# Side-chain replacements in a nanobody against a Cryobacterium tetratricopeptide repeat protein

The helical site on this Cryobacterium tetratricopeptide repeat protein posed a problem of mixed chemistry: exposed hydrophobic side chains lay among acidic ones. Covering such a surface also strips water from carboxylates, which then need other polar partners.

Target sequence: MHEWTRLAAYARQHRGKVYFDQGNFDGALADFTAAVFLREKDGADADELDSSLLAVAVVESHIAARGLPA

Starting nanobody (VHH): EVQLLESGGGEVQPGGSLRLSCAASGFTGSIALMSWYRQAPGKQREWVSTILDSGATDYAESVKGRFTISRDNAKNTLYLQMSSLRAEDTAVYYCATSIIITDPGGELKAKRYWGQGTLVTVKP

In silico complex, binder last:
């Protein structure tokens, strides 16, 4: 049970990075967000949770910049 | 120093409702997420729900449809609305938060903080 949740979080983090590199920030946000929730559920170590959380913050900044005038 | 103050716990009949609150104070940086966990007597602490700063939420399967997490960003206060409560919901409920800060080197870091808990007892 713990192992499957951990693997699912890892997979979401990696696909999120691919989407981010492709400029698909909505897809990246969805995957990084899913990774955060899975790592919360799994009790993942601080480094893994922090990585997903910081990825969400970075992607959100890109999305917010997309919506700003000028 | 960061403080998380839980309130709203108490005794309730099966099928009843309670609203838990967690007020965050004393932090620098921004609150990235807030979560509820619970620990029943003799059991390991389990995740209940998380809300991100964006408003995105998720729930443990055992509470979906019965519990609603929300936050008031102006007050930095986390809520857990619990309804259709069952005996198996009896636990100490803990608030947790992850705060993003910038360290002296300019790097973003996340830090985790926990409250002391509030007891919820659902009568048999």
């Amino acid at each position: 049970m713990h192992e499957w949740t951990r693997l699912a979080a890892y997979a979401r983090q990696h696909r999120g990075k691919v989407y981010f590199d492709q400029g698909n920030f909505d897809g990246a946000l969805a995957d990084f967000t899913a990774a955060v929730f899975l790592r919360e559920k799994d009790g993942a170590d601080a480094d893994e949770l922090d990585s997903s959380l910081l990825a969400v913050a970075v992607v959100e900044s890109h999305i917010a910049a997309r919506g700003l005038p000028a | 120093e960061v403080q998380l103050l839980e309130s709203g716990g108490g005794e309730v009949q099966p099928g009843g409702s309670l609203r838990l609150s967690c007020a965050a104070s004393g932090f620098t940086g921004s609150i990235a997420l807030m979560s509820w966990y619970r620990q029943a007597p003799g059991k390991q602490r389990e995740w209940v729900s998380t809300i991100l700063d964006s408003g995105a939420t998720d729930y443990a399967e055992s509470v979906k449809g019965r519990f609603t997490i929300s936050r008031d960003n102006a007050k930095n206060t986390l809520y857990l609305q619990m309804s259709s409560l069952r005996a198996e919901d009896t636990a100490v409920y803990y608030c947790a938060t992850s705060i993003i800060i910038t360290d002296p080197g300019g790097e973003l870091k996340a830090k985790r903080y926990w409250g002391q808990g509030t007891l919820v007892t659902v009568k048999p």

All structures and outcomes were computed predictions, with no affinity measurements behind them. Numbering is sequential along each chain and follows no antibody scheme.

Initially, binder S35, Y37 and T50 hydrogen-bonded to target E40, and binder R112 formed a salt bridge with it. CDR2 covered target F37, while CDR1 and CDR3 reached target L53 and L54, respectively. Each round modified the baseline, the best design so far, and only replacements that improved on it were carried forward.

## Round 1: D58K

Binder D58 in CDR2, which rested against target F37, became lysine. The modelled interaction was essentially unchanged. Lysine kept the same contact, suggesting that the sign of the charge mattered little here.

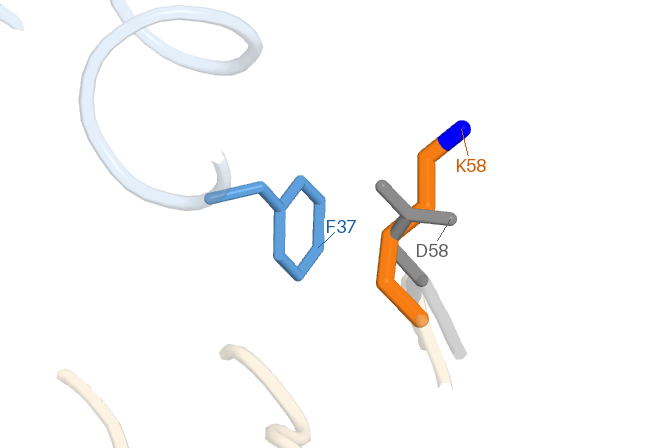
D58K beside target F37, with the old side chain gray, the new one orange and target residues blue. Dashes in these pictures mark polar contacts in a single prediction; the text follows the consensus of the predictions, so the two can differ.

## Round 2: L33M and S98F

Methionine replaced CDR1 residue L33, which contacted target E40 and L53, and phenylalanine replaced CDR3 residue S98, which grazed target L49 and L53. The pair was inferior by the score. M33 retained its neighbors and F98 settled against both leucines, but binder R112 lost its salt bridge to target E40, and binder Y37 a hydrogen bond. These losses may have outweighed gains such as a salt bridge between binder D58 and target K41. Neither replacement could be blamed alone.

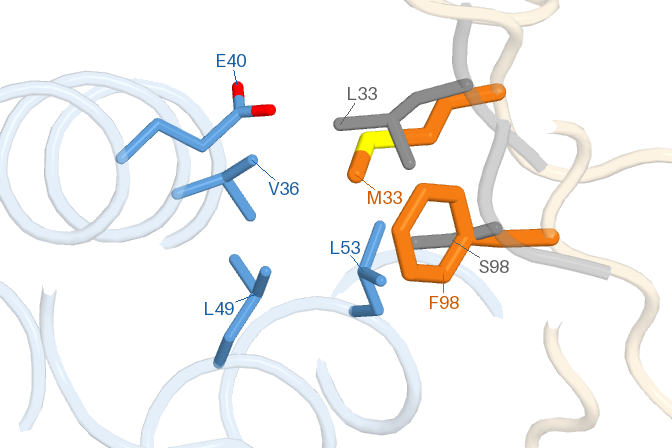
L33M and S98F with target V36, E40, L49 and L53.

## Round 3: L52P

Proline took the place of CDR2 residue L52, which lay against target T33 and F37. The modelled interaction became much weaker, and no reliable binding arrangement emerged. Proline has less reach and no backbone NH, so it may have both uncovered the patch and distorted the loop.

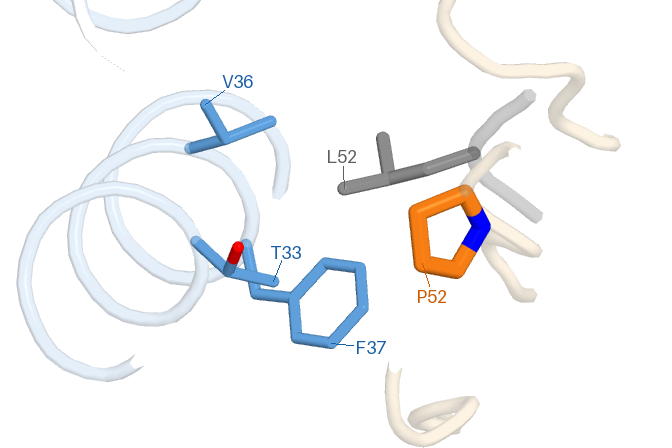
L52P with target T33, V36 and F37.

## Round 4: R112S

R112, the CDR3 salt-bridge partner of target E40, was shortened to serine. By the score, this variant was far inferior. It could not be placed with confidence, probably because serine had neither the length nor the charge to compensate the covered carboxylate.

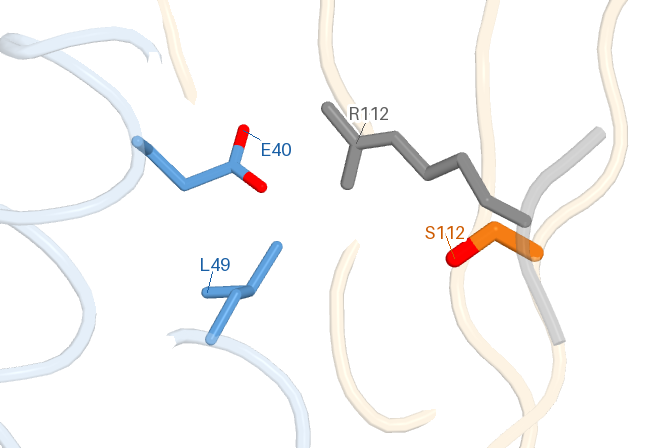
R112S with target E40 and L49.

## Round 5: A110V

CDR3 residue A110, which touched target D50, was changed to valine. The modelled interaction grew stronger, and A110V entered the baseline. Valine kept that contact and also reached target L54, so its extra methyl groups plausibly filled space beside the leucine.

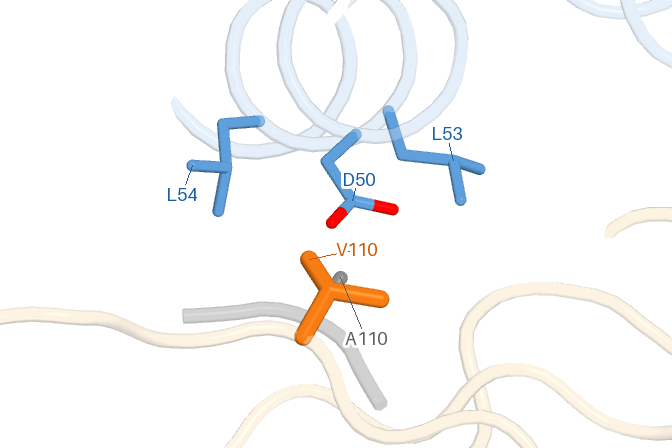
A110V with target D50, L53 and L54.

## Round 6: L52R and R112E

Binder L52, against target T33 and F37, became arginine, while binder R112, paired with target E40, became glutamate. The result was far inferior by the score and had no dependable pose. Charge on a largely hydrophobic patch and repulsion between carboxylates were both plausible causes, which this round did not separate.

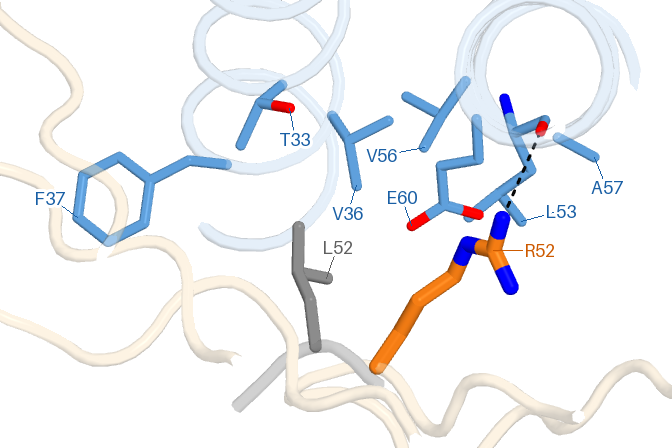
L52R with nearby target residues, including T33, V36, F37 and E60.

## Round 7: L33D

Aspartate replaced binder L33, which leaned on target E40 and L53. The modelled interaction weakened sharply, leaving the binding geometry uncertain. The replacement likely removed hydrophobic cover while setting one acid beside another.

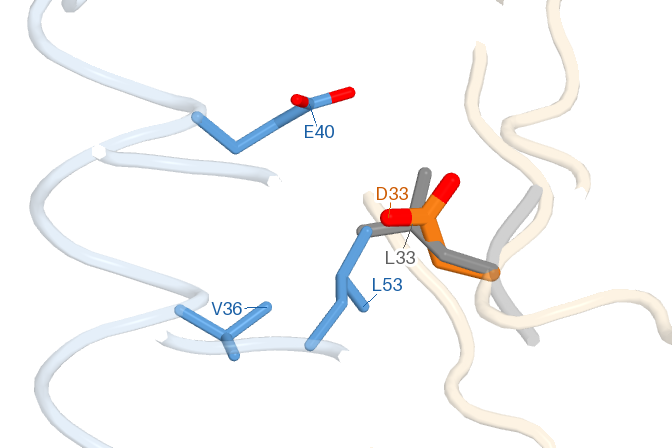
L33D, laid onto the earlier design's pose, with target V36, E40 and L53.

## Round 8: D58M

Binder D58, next to target F37, was exchanged for methionine. This design proved inferior by the score. Methionine still touched the ring, so the contacts did not explain the decline.

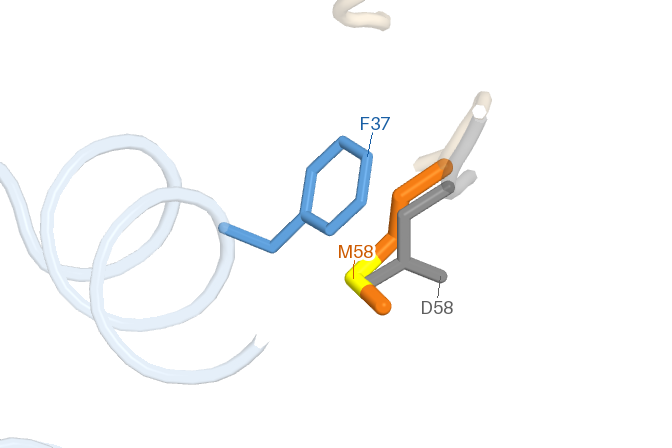
D58M with target F37.

## Round 9: L52V and T57Y

In CDR2, valine replaced L52, which contacted target T33 and F37, and tyrosine replaced T57, which only brushed F37. The score hardly moved, and the baseline stood. V52 kept target F37 but lost T33, while Y57 remained peripheral. A smaller aliphatic residue thus seemed adequate at binder position 52, at least in this pairing.

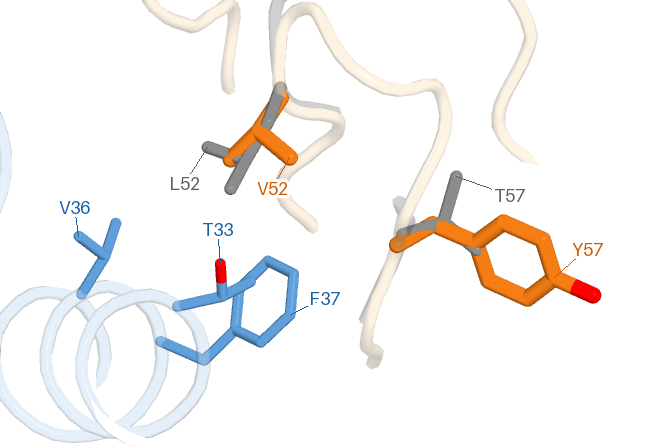
L52V and T57Y with target T33, V36 and F37.

## Round 10: S98K

Binder S98, in marginal contact with target L53, became lysine. The variant was superior by the score, and S98K joined A110V in the baseline. K98 lay along target L49 and L53 and formed a salt bridge with target D50, although binder L52 lost touch with target T33. A longer side chain with a polar tip probably suited these leucines bordered by an acid.

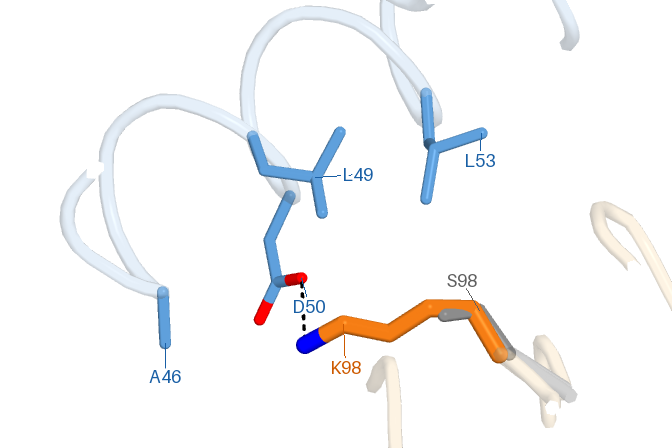
S98K with target A46, L49, D50 and L53.

## Round 11: A56E

CDR2 residue A56, which sat against target F37, was replaced with glutamate. The modelled interaction held about level. E56 kept the contact and gained no charged partner, so its carboxylate may have stayed in solvent.

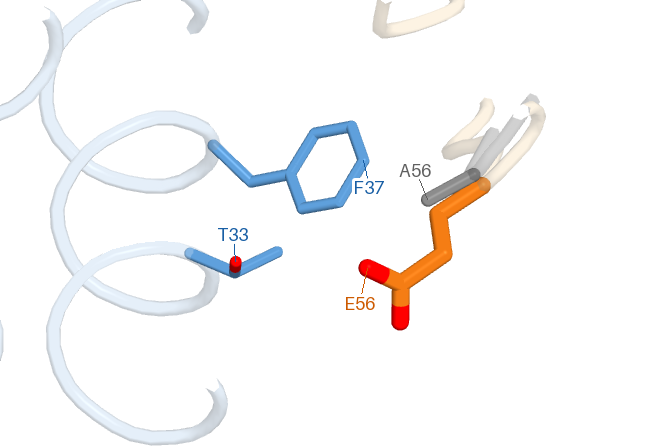
A56E with target T33 and F37.

## Round 12: A56Y

The same binder alanine beside target F37 next became tyrosine. A weaker modelled interaction followed, even though Y56 reached target T33 as well as F37. The contacts offered no clear cause, though the rigid ring may have been awkward to accommodate.

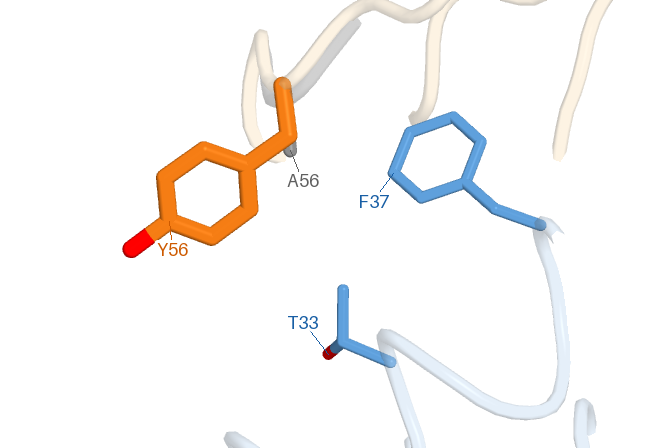
A56Y with target T33 and F37.

## Round 13: S30T and D58N

Threonine replaced CDR1 residue S30, which had no consistent target contact, and asparagine replaced binder D58 beside target F37. Together they made the modelled interaction stronger, and both were carried forward. T30 still had no steady partner and N58 still touched F37, so the contacts neither explained the gain nor showed which replacement produced it.

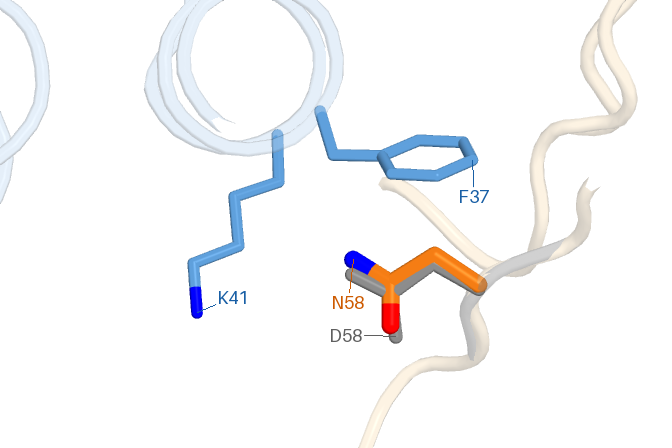
D58N with target F37 and K41.

## Round 14: L33T

Binder L33, spanning target E40 and L53, was changed to threonine. The design was far inferior by the score. T33 only skimmed L53, binder R112 lost its salt bridge, and binder K98 switched from target D50 to E40. New contacts to E40 from binder W47 and T50 did not compensate. Leucine's nonpolar bulk may have helped organize the surrounding charge pairs.

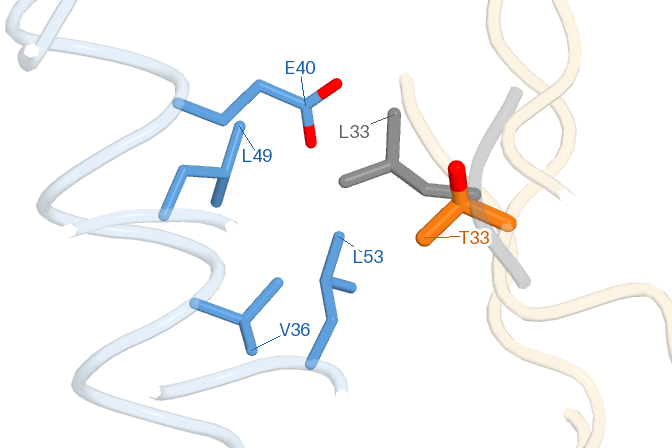
L33T with target V36, E40, L49 and L53.

## Round 15: S54N

CDR2 residue S54, just within reach of target E60, became asparagine. By the score, the variant was comparable to the baseline. N54 lay against E60 and hydrogen-bonded to it, but a bond at the rim may merely have replaced one with water.

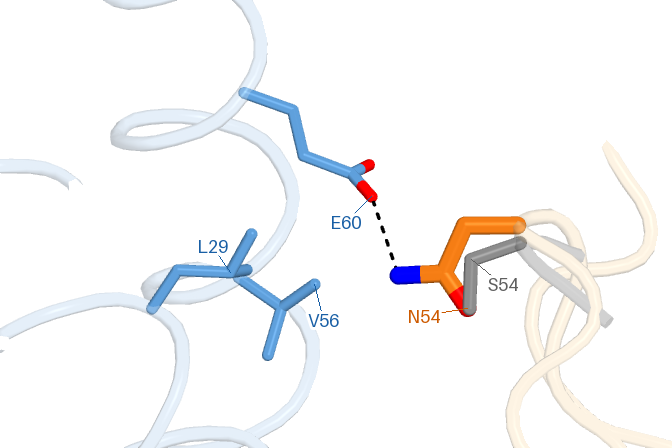
S54N with target L29, V56 and E60.

## Round 16: A56L and K98N

Leucine replaced binder A56 beside target F37, and asparagine replaced binder K98, which contacted target L49 and L53 and paired with D50. The modelled interaction stayed about as strong, and the baseline was kept. L56 touched F37, while N98 retained only L53. Either the salt bridge contributed little or the new leucine offset its loss.

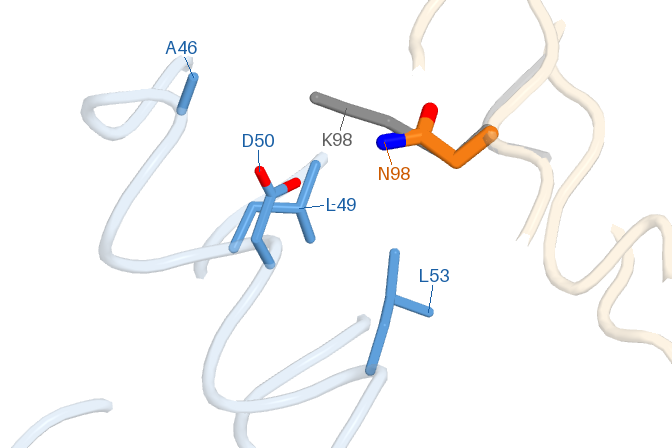
K98N with target A46, L49, D50 and L53.

## Round 17: N58H

Histidine was substituted for binder N58, which abutted target F37. The modelled interaction was much weaker, with no well-defined complex. The imidazole ring may have fitted poorly where flexible lysine had been tolerated, but no reliable contacts were available to support this.

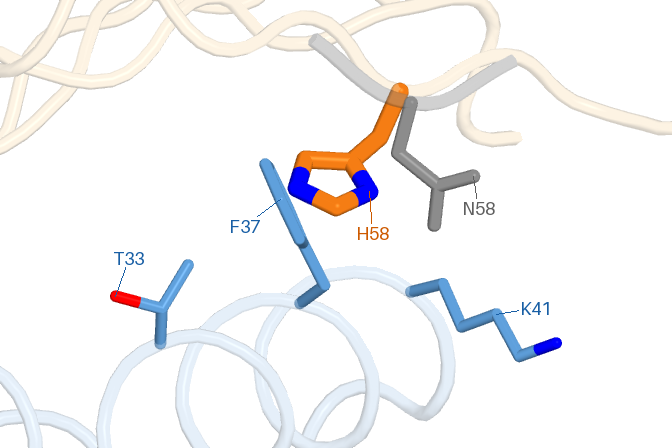
N58H, laid onto the earlier design's pose, with target T33, F37 and K41.

## Round 18: S35F

CDR1 residue S35, hydrogen-bonded to target E40, became phenylalanine. This replacement was greatly inferior by the score. F35 found no stable partner, binder L33 lost its packing on E40, and binder Y37 lost its hydrogen bond. Binder T50 left target F37 and gained a hydrogen bond to E40, while binder A32 and W47 also made new contacts. The large ring probably disrupted the close arrangement around the carboxylate.

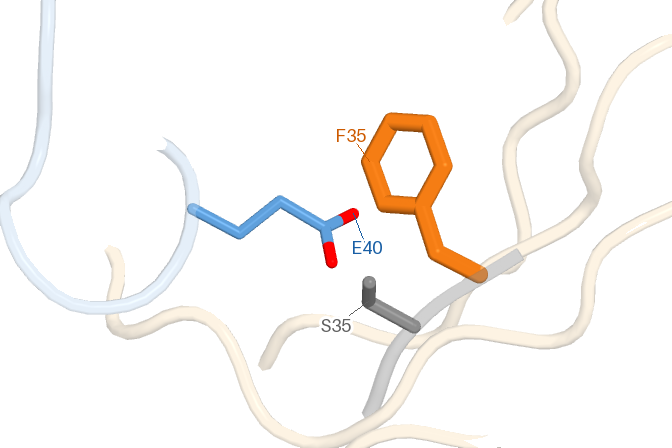
S35F with target E40.

## The design carrying S30T, D58N, S98K and A110V

The best design was the baseline established in round 13. It was far superior to the start by the score, and its interface was predicted with confidence.

Final sequence: EVQLLESGGGEVQPGGSLRLSCAASGFTGTIALMSWYRQAPGKQREWVSTILDSGATNYAESVKGRFTISRDNAKNTLYLQMSSLRAEDTAVYYCATKIIITDPGGELKVKRYWGQGTLVTVKP

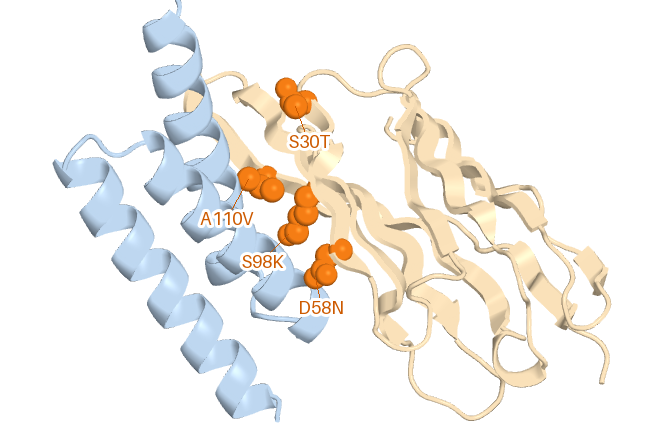
The whole final complex, with the target pale blue, the binder pale orange and the side chains that differ from the start as orange spheres.

## What this target wants from a binder

The predictions favored surrounding target E40 with complementary binder groups: a small hydrogen-bond donor at S35, the Y37 hydroxyl and the positive charge of R112. They also favored leucine at binder position 33, against target E40 and L53, and an aliphatic residue at position 52, over target F37.

In CDR3, valine was preferred to alanine at position 110, joining binder I100 and L108 around target L54. Lysine was preferred to serine at position 98, although its salt bridge was not shown to be essential. Asparagine at binder position 58 was favored in combination with T30.

The predictions argued against short polar residues at binder position 33, proline at 52, methionine or histidine at 58, aromatic bulk at 35 or 56, and loss of the positive charge at 112. Extra contacts at the rim brought no predicted benefit, and variants that lost the hold of S35 or R112 on target E40 consistently fared worse.